Target, a hydrogenase maturation protease: MSDVVIGLGNPLLGDDGVGIEVASIIEKEMPHINVKKACVGGMTLAEMVAGYKRAIIIDGIEGEGEGEVVEIDIKNLKARSMVGHDVDFATAVKILSRITKMPDIKILGIKIGKSCWKEGLSPKIKATIPKVVEKVKEILEDGHGFTG

Starting binder, a 71-residue minibinder: MTRREKIREIVDEAMESRDEQYDINYEEEVEKNGGELSPEAQEELAILNAKNMEAAKEYYVEEVLKILDRR

A model of the two together, with the target as the first chain:
């Protein structure tokens, strides 16, 4: 059983790509860690983390305080489904936990401004990335379960 | 009990705490109409909410079945 890092977002929407960029850096700097990058939610995301011991999910969240890193409650992870169903990740995890092993899950939110059609991160969000990467590495190296 | 029926029970249990979400939607419609929904509008909203809940449960069942078939 191993850890997984999931970067969520859309790189074509400016700062919404921040989770993807953090995951890419972890993948490069820690090649022994399972890393996945996607723009999904709900049951699809729940299946992606199934079977791992611990999962760290990294996502940009729109709001005041650009560059702040906060822990997101699992029930508040925003929808990213493309099929129009309101599929809640927390409910999906609850369902799958009756069927297969589900990890301890930590969700790190990076506060961003409004998305726009642009490749690349704003300078402000780009400047936050080293701190987020170090936080992820610290969590992975600690070896403890996640705080609830 | 069939595999599908077992999975439906799991989905039903997991979604039991989600009934409040449909109640919130009902309250939003009442506020939108100034708190004066006719008995007929209330009935129609209740039918729509039940249909939406059933569709969501069927969707989750199908997704779980796909996951099991891949394993």
């Amino acid at each position: 059983m191993s850890d997984v890092v999931i970067g969520l977002g859309n790189p074509l929407l400016g700062d919404d790509g921040v989770g993807i960029e953090v995951a890419s850096i972890i993948e490069k700097e820690m090649p022994h860690i399972n890393v996945k990058k996607a723009c999904v939610g709900g049951m699809t995301l729940a299946e992606m983390v199934a079977g791992y011991k611990r999962a760290i999910i990294i996502d940009g969240i729109e709001g005041e305080g650009e560059g702040e890193v906060v822990e997101i409650d699992i029930k508040n992870l925003k929808a990213r489904s493309m099929v129009g169903h309101d599929v809640d990740f927390a409910t999906a995890v609850k369902i799958l936990s009756r069927i297969t092993k589900m990890p301890d899950i930590k969700i790190l939110g990076i506060k961003i401004g409004k998305s726009c059609w642009k490749e690349g991160l704003s300078p402000k969000i780009k400047a936050t990335i080293p701190k987020v990467v170090e936080k992820v590495k610290e969590i992975l190296e600690d070896g403890h379960g996640f705080t609830g | 009990m069939t595999r599908r029926e077992k999975i439906r029970e799991i989905v039903d249990e997991a979604m039991e705490s989600r009934d409040e979400q449909y109640d919130i939607n009902y309250e939003e419609e009442v506020e939108k109409n100034g708190g004066e929904l006719s008995p007929e509008a209330q009935e129609e909203l209740a039918i729509l909410n039940a249909k939406n809940m059933e569709a969501a449960k069927e969707y989750y069942v199908e997704e779980v079945l796909k996951i099991l078939d891949r394993r």

The site combines a helical surface of the target with a neighbouring loop. On the helices, nonpolar M43, I95, L96 and I99 are bordered by charged E47, K94 and R98, while the loop supplies H85, D86, V87 and D88. The binder has three helices and meets this surface mainly with the first and third.

All structures and outcomes here are model predictions, untested by experiment. Each mutant is made from, and compared with, the best design so far, called the template.

## Mutant 1: Y60A

Y60, in the binder's third helix, hydrogen bonds to the backbone of target D86 and packs against target V87. Were the binder to take on Y60A, the predicted result would be an improvement in binding.

A60 only grazes target M43, V87 and I95, and binder I67 loses its packing on target M43. However, binder M15 and Y22 now rest on target V87, and binder Q21 on target D88. Removing the bulky ring probably lets the rest of the binder settle against the loop. Y60A is carried forward.

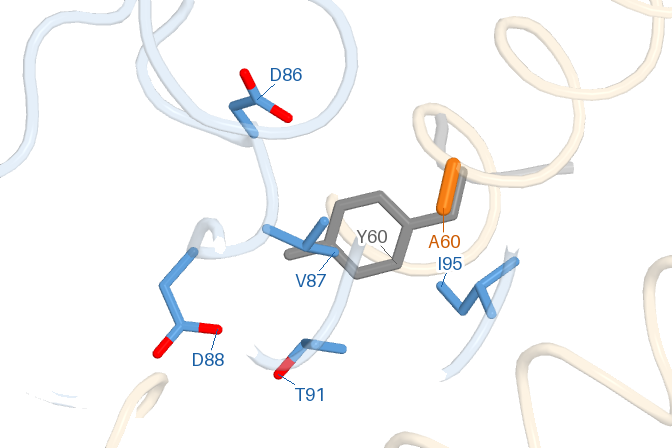
Y60A near target D86, V87, D88, T91 and I95, with the old side chain in gray, the new one in orange and target residues in blue. In every panel, a dashed line is a polar contact in that particular model; the description keeps to bonds found in a majority of the models.

## Mutant 2: V11Y

V11, in the binder's first helix, packs against target I95. With V11Y installed, the design is predicted to be a far inferior binder.

No reliable bound arrangement emerges, so there are no new contacts to read. Tyrosine is much larger than valine and may simply not fit against target I95. The template keeps V11.

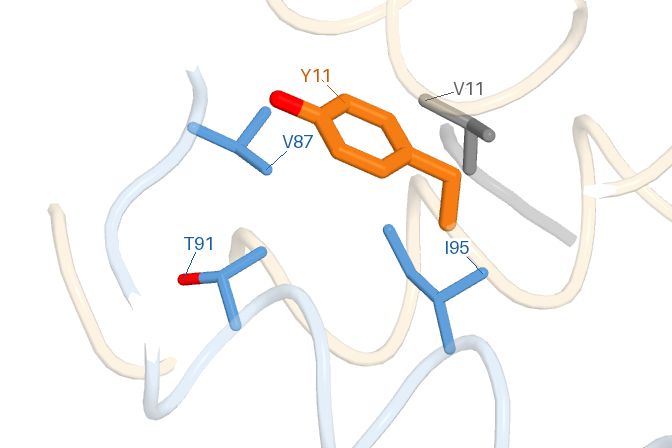
V11Y near target V87, T91 and I95.

## Mutant 3: R18V and E63L

R18, in the binder's second helix, forms a salt bridge with target D88 and lies against the like-charged target K75. E63, in the third helix, packs on target M43. The binder bearing R18V and E63L is expected to stick to the target less well than the template.

L63 still packs on target M43, but V18 merely brushes target T91, and binder Q21 and Y22 lose their packing on the target loop. Giving up the salt bridge plausibly costs more than escaping target K75 saves, although the two edits cannot be separated. Neither is kept.

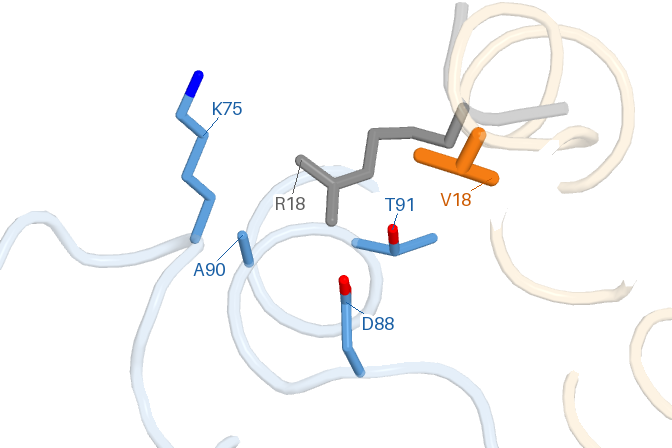
R18V near target K75, D88, A90 and T91.

## Mutant 4: V11M

This edit gives binder V11, which rests on target I95, a longer, flexible side chain. Were the binder to take on V11M, the computed result would be a large loss of binding.

Again the binder cannot be placed with confidence. Methionine is nonpolar like valine, so hydrophobic character alone is not enough. Together with V11Y, this suggests a space that suits a compact side chain. V11 stays.

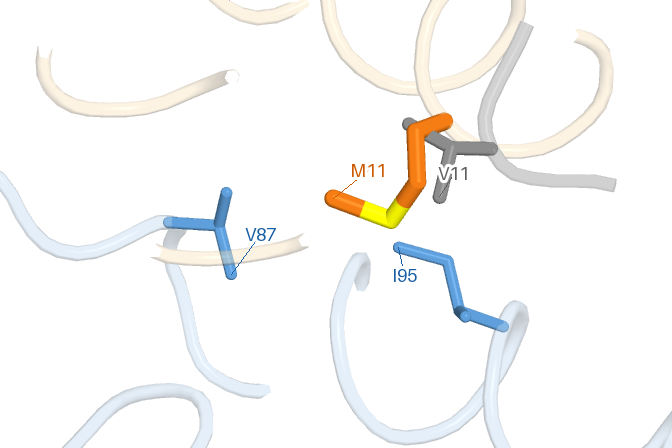
V11M near target V87 and I95.

## Mutant 5: A14W

A14, in the binder's first helix, packs against target K94 and I95. With A14W installed, the prediction is for a much poorer binder.

The mutant has no dependable position on the target. When a lone methyl group makes packing contacts, the two backbones are already close, and a tryptophan probably forces them apart. The template retains A14.

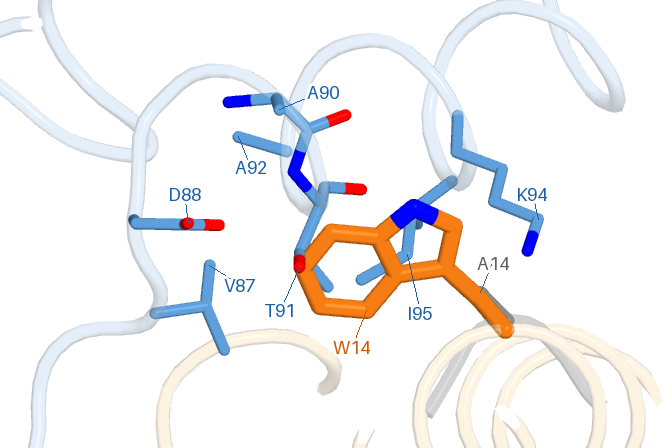
A14W, laid onto the template's pose, near target V87, D88, T91, K94 and I95.

## Mutant 6: R70K

R70, near the end of the binder's third helix, forms a salt bridge with target E47 in the starting design but makes only slight contact with it in the template. The binder bearing R70K is predicted to stick about as well as the template.

K70 forms a salt bridge with target E47. Either positive residue seems to serve, perhaps because ion pairs at the edge of an interface compete with water and contribute little. R70 remains.

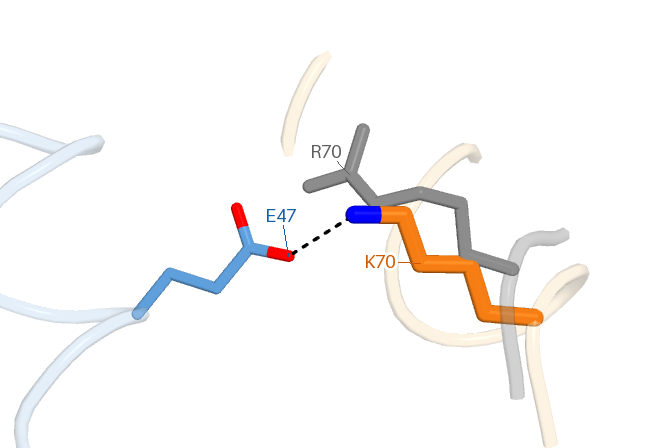
R70K beside target E47.

## Mutant 7: N52Q and A55N

Both positions lie in the binder's third helix, where N52 grazes target H85 and A55 packs against it. Were the binder to take on N52Q and A55N, the predicted result would be essentially no change in binding.

Q52 has no lasting contact, while N55 packs on target H85 and binder Y59 joins it there. Binder Q21 and Y22 lose their packing on target D88 and V87. These shifts may cancel, or each may matter little. The template is unchanged.

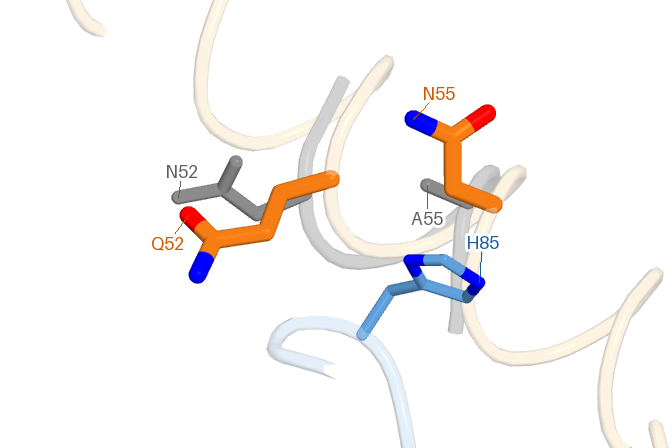
A55N and N52Q beside target H85.

## Mutant 8: K6Q and R18F

K6, in the binder's first helix, has no persistent contact with the target, while binder R18 pairs with target D88 and lies against target K75. With K6Q and R18F installed, the design is expected to prove an inferior binder.

Q6 makes no lasting contact either. F18 only skims target T91, and binder Q21 comes off target D88. Both mutants that replace R18 with a nonpolar residue lose ground, which points to the salt bridge, though each carries a second edit. These edits are dropped.

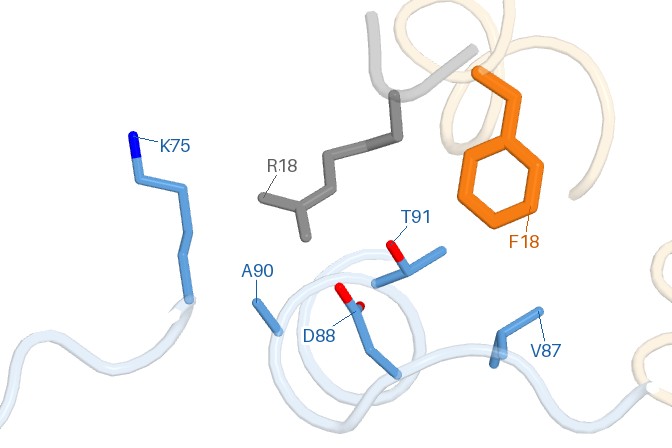
R18F near target K75, V87, D88, A90 and T91.

## Mutant 9: S17W

S17, in the loop after the binder's first helix, hydrogen bonds to target K94. The binder bearing S17W is predicted to stick far less well than the template.

No convincing complex is found. Tryptophan removes the serine hydroxyl and puts a large ring system into a short loop, so lost hydrogen bonding, crowding or both could be responsible. S17 stays.

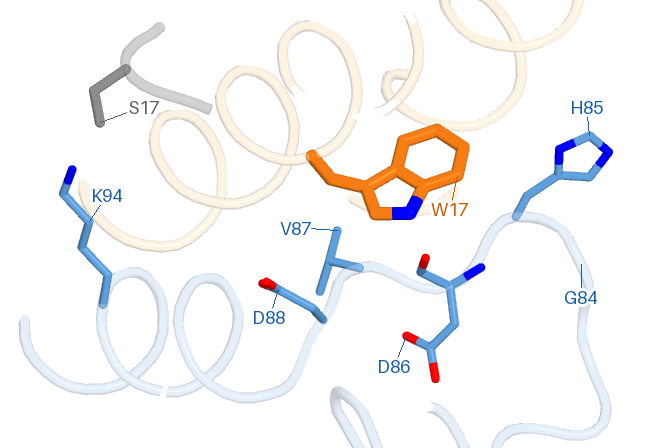
S17W, laid onto the template's pose, near target H85, D86, V87, D88 and K94.

## Mutant 10: A55E and V64T

In the binder's third helix, A55 packs on target H85 and V64 on target I99. Were the binder to take on A55E and V64T, the modelled result would be stronger binding.

E55 packs on target H85, as binder Y59 now does too. T64 lightly touches target M43, I95, L96 and I99. Glutamate may give the histidine a good polar partner, while threonine keeps roughly the shape of valine. The Y59 contact also appears in mutant 7 without a gain, so it is unlikely to be the whole explanation. Neither edit can be credited alone, and both enter the template.

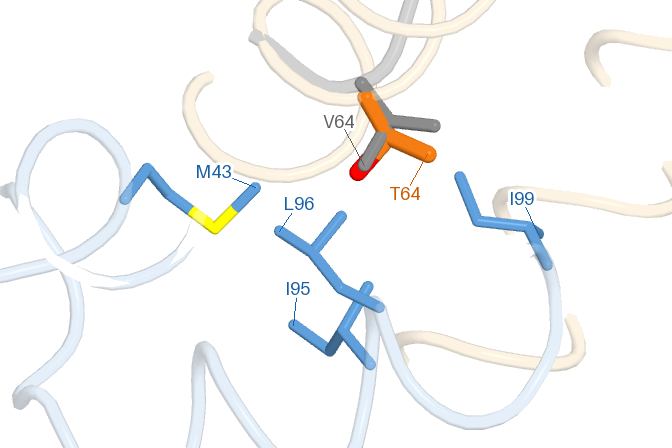
V64T near target M43, I95, L96 and I99.

## Mutant 11: M15L

M15, in the loop after the binder's first helix, packs on target V87. With M15L installed, the design is predicted to be a weaker binder.

L15 packs on target V87 and T91, and binder Y22 gains a hydrogen bond to the backbone of target D88. These contacts do not explain the decline, though branched leucine may fit less comfortably than flexible methionine. The template keeps M15.

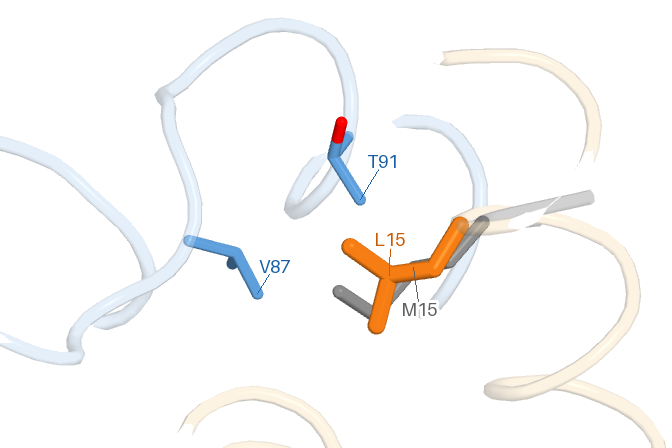
M15L near target V87 and T91.

## Mutant 12: I7M

I7, in the binder's first helix, is only just in contact with target I99. The binder bearing I7M is expected to stick much less well than the template.

M7 packs on target I99, and binder T64 gains packing on target L96 and I99, but binder I10 loses its packing on target I95. The longer side chain may shift the first helix away from that contact. A residue that hardly touches the target can still affect how its neighbours sit. I7 is retained.

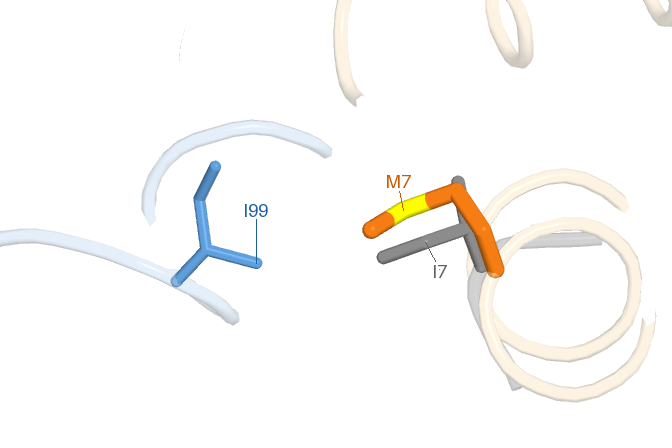
I7M beside target I99.

## Mutant 13: L68F

L68, late in the binder's third helix, packs on target I99. Were the binder to take on L68F, the predicted result would be a large drop in binding.

F68 still packs on target I99, now joined by binder T64, and binder E55 hydrogen bonds to target H85. However, binder Y59 leaves target H85, and binder E63 comes close to the like-charged target E47. Changes spread along the helix suggest that the larger ring repositions it unfavourably. L68 stays.

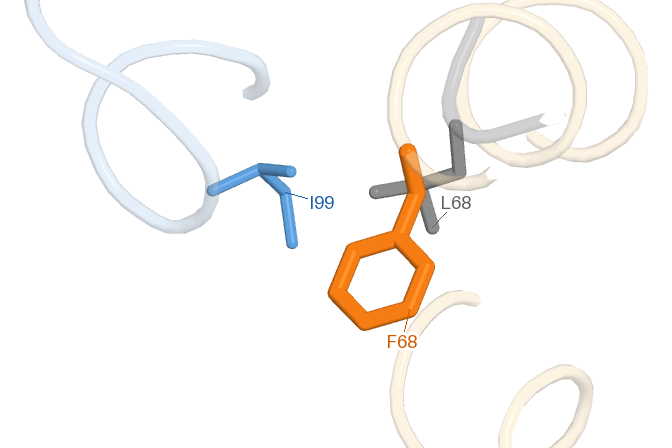
L68F beside target I99.

## Mutant 14: I10Q and E55A

I10, in the binder's first helix, packs on target I95 and R98, and binder E55 packs on target H85. With I10Q and E55A installed, the computed outcome is a far inferior binder.

The mutant cannot be reliably placed on the target. Earlier templates hold a pose with A55, so suspicion falls on I10Q, which puts a polar amide against nonpolar target I95. That edit is not tested alone, however. Neither is carried forward.

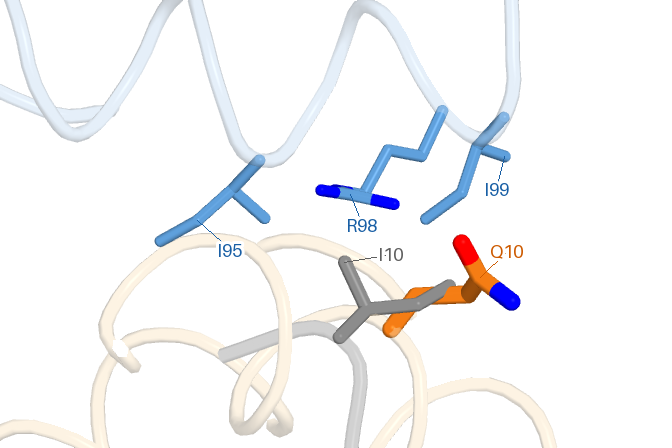
I10Q near target I95, R98 and I99.

## Mutant 15: E16P

E16, in the loop after the binder's first helix, makes no sustained contact with the target. The binder bearing E16P is predicted to stick better than the template.

P16 just brushes target T91, which seems too little to explain the gain. Proline restricts the backbone and may hold the loop in a shape suited to binding. Removing a negative charge could also contribute. E16P joins the template.

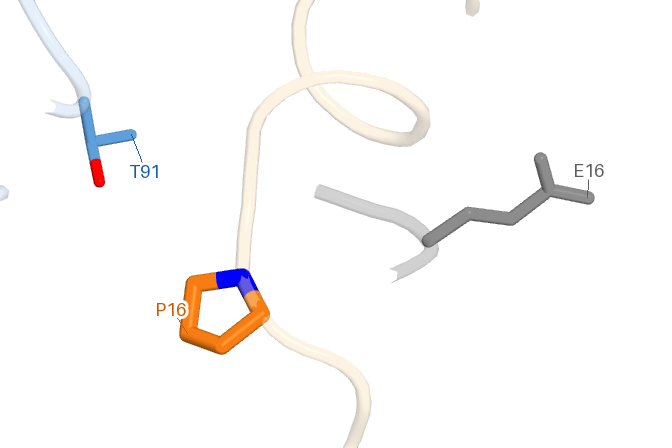
E16P near target T91, with the earlier binder laid onto the new pose.

## Mutant 16: K32R and L65S

Neither K32, in the binder's second helix, nor L65, in the third, keeps up any contact with the target. Were the binder to take on K32R and L65S, the expected result would be little or no change in binding.

R32 and S65 also stay clear of the target, which probably explains the lack of effect. The template stands.

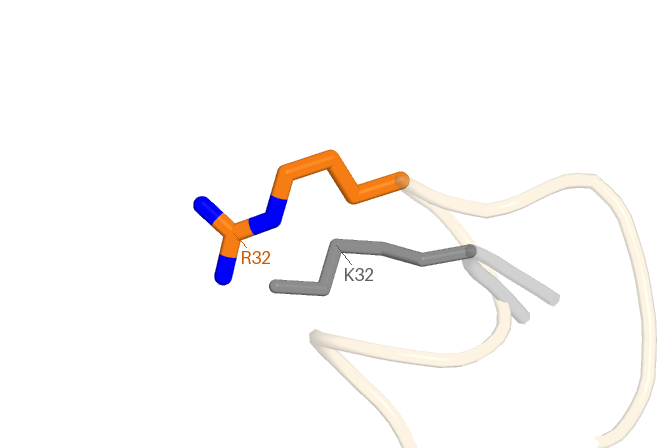
K32R, with no target residue close enough to be drawn.

## The resulting design

The best design overall comes from mutant 15 and carries E16P, A55E, Y60A and V64T. It is predicted to bind far better than the starting design, with a confidently modelled interface.

Its sequence: MTRREKIREIVDEAMPSRDEQYDINYEEEVEKNGGELSPEAQEELAILNAKNMEEAKEYAVEETLKILDRR

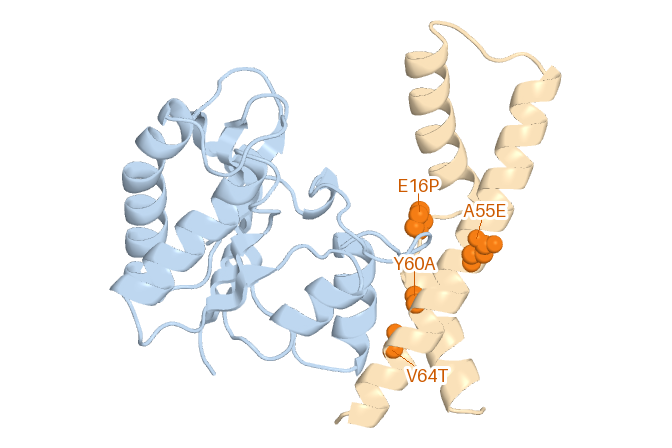
The whole final complex, with the target in pale blue, the binder in pale orange and the side chains that differ from the start as orange spheres.

## What this target wants

The predictions favor closely fitting, mostly nonpolar side chains over target I95, L96 and I99. Binder I10, V11, A14 and T64 cover target I95, with A14 also making a backbone hydrogen bond to target K94, while binder I67 and L68 cover target L96 and I99. Position 11 appears to need a compact side chain, position 14 a very small one and position 10 probably a hydrophobic one.

At the target loop, the predictions favor methionine at binder position 15 against V87, and alanine over tyrosine at binder position 60. Binder N52 and E55 meet target H85, with E55 hydrogen bonding to it, although E55 is favored only as a pair with T64. Binder Y59 packs on target M43, V83 and D86, and binder E63 on target M43. Proline is preferred to glutamate at binder position 16.

Around the rim, complementary charges fit: binder E13 pairs with target R98, and arginine or lysine at binder position 70 with target E47. Binder R18 seems worth keeping, though its salt bridge to target D88 is not among the final contacts.

The predictions argue most strongly against extra bulk at binder positions 11, 14, 17 and 68, and against methionine at position 7. On this surface, a good fit appears to matter more than added contacts.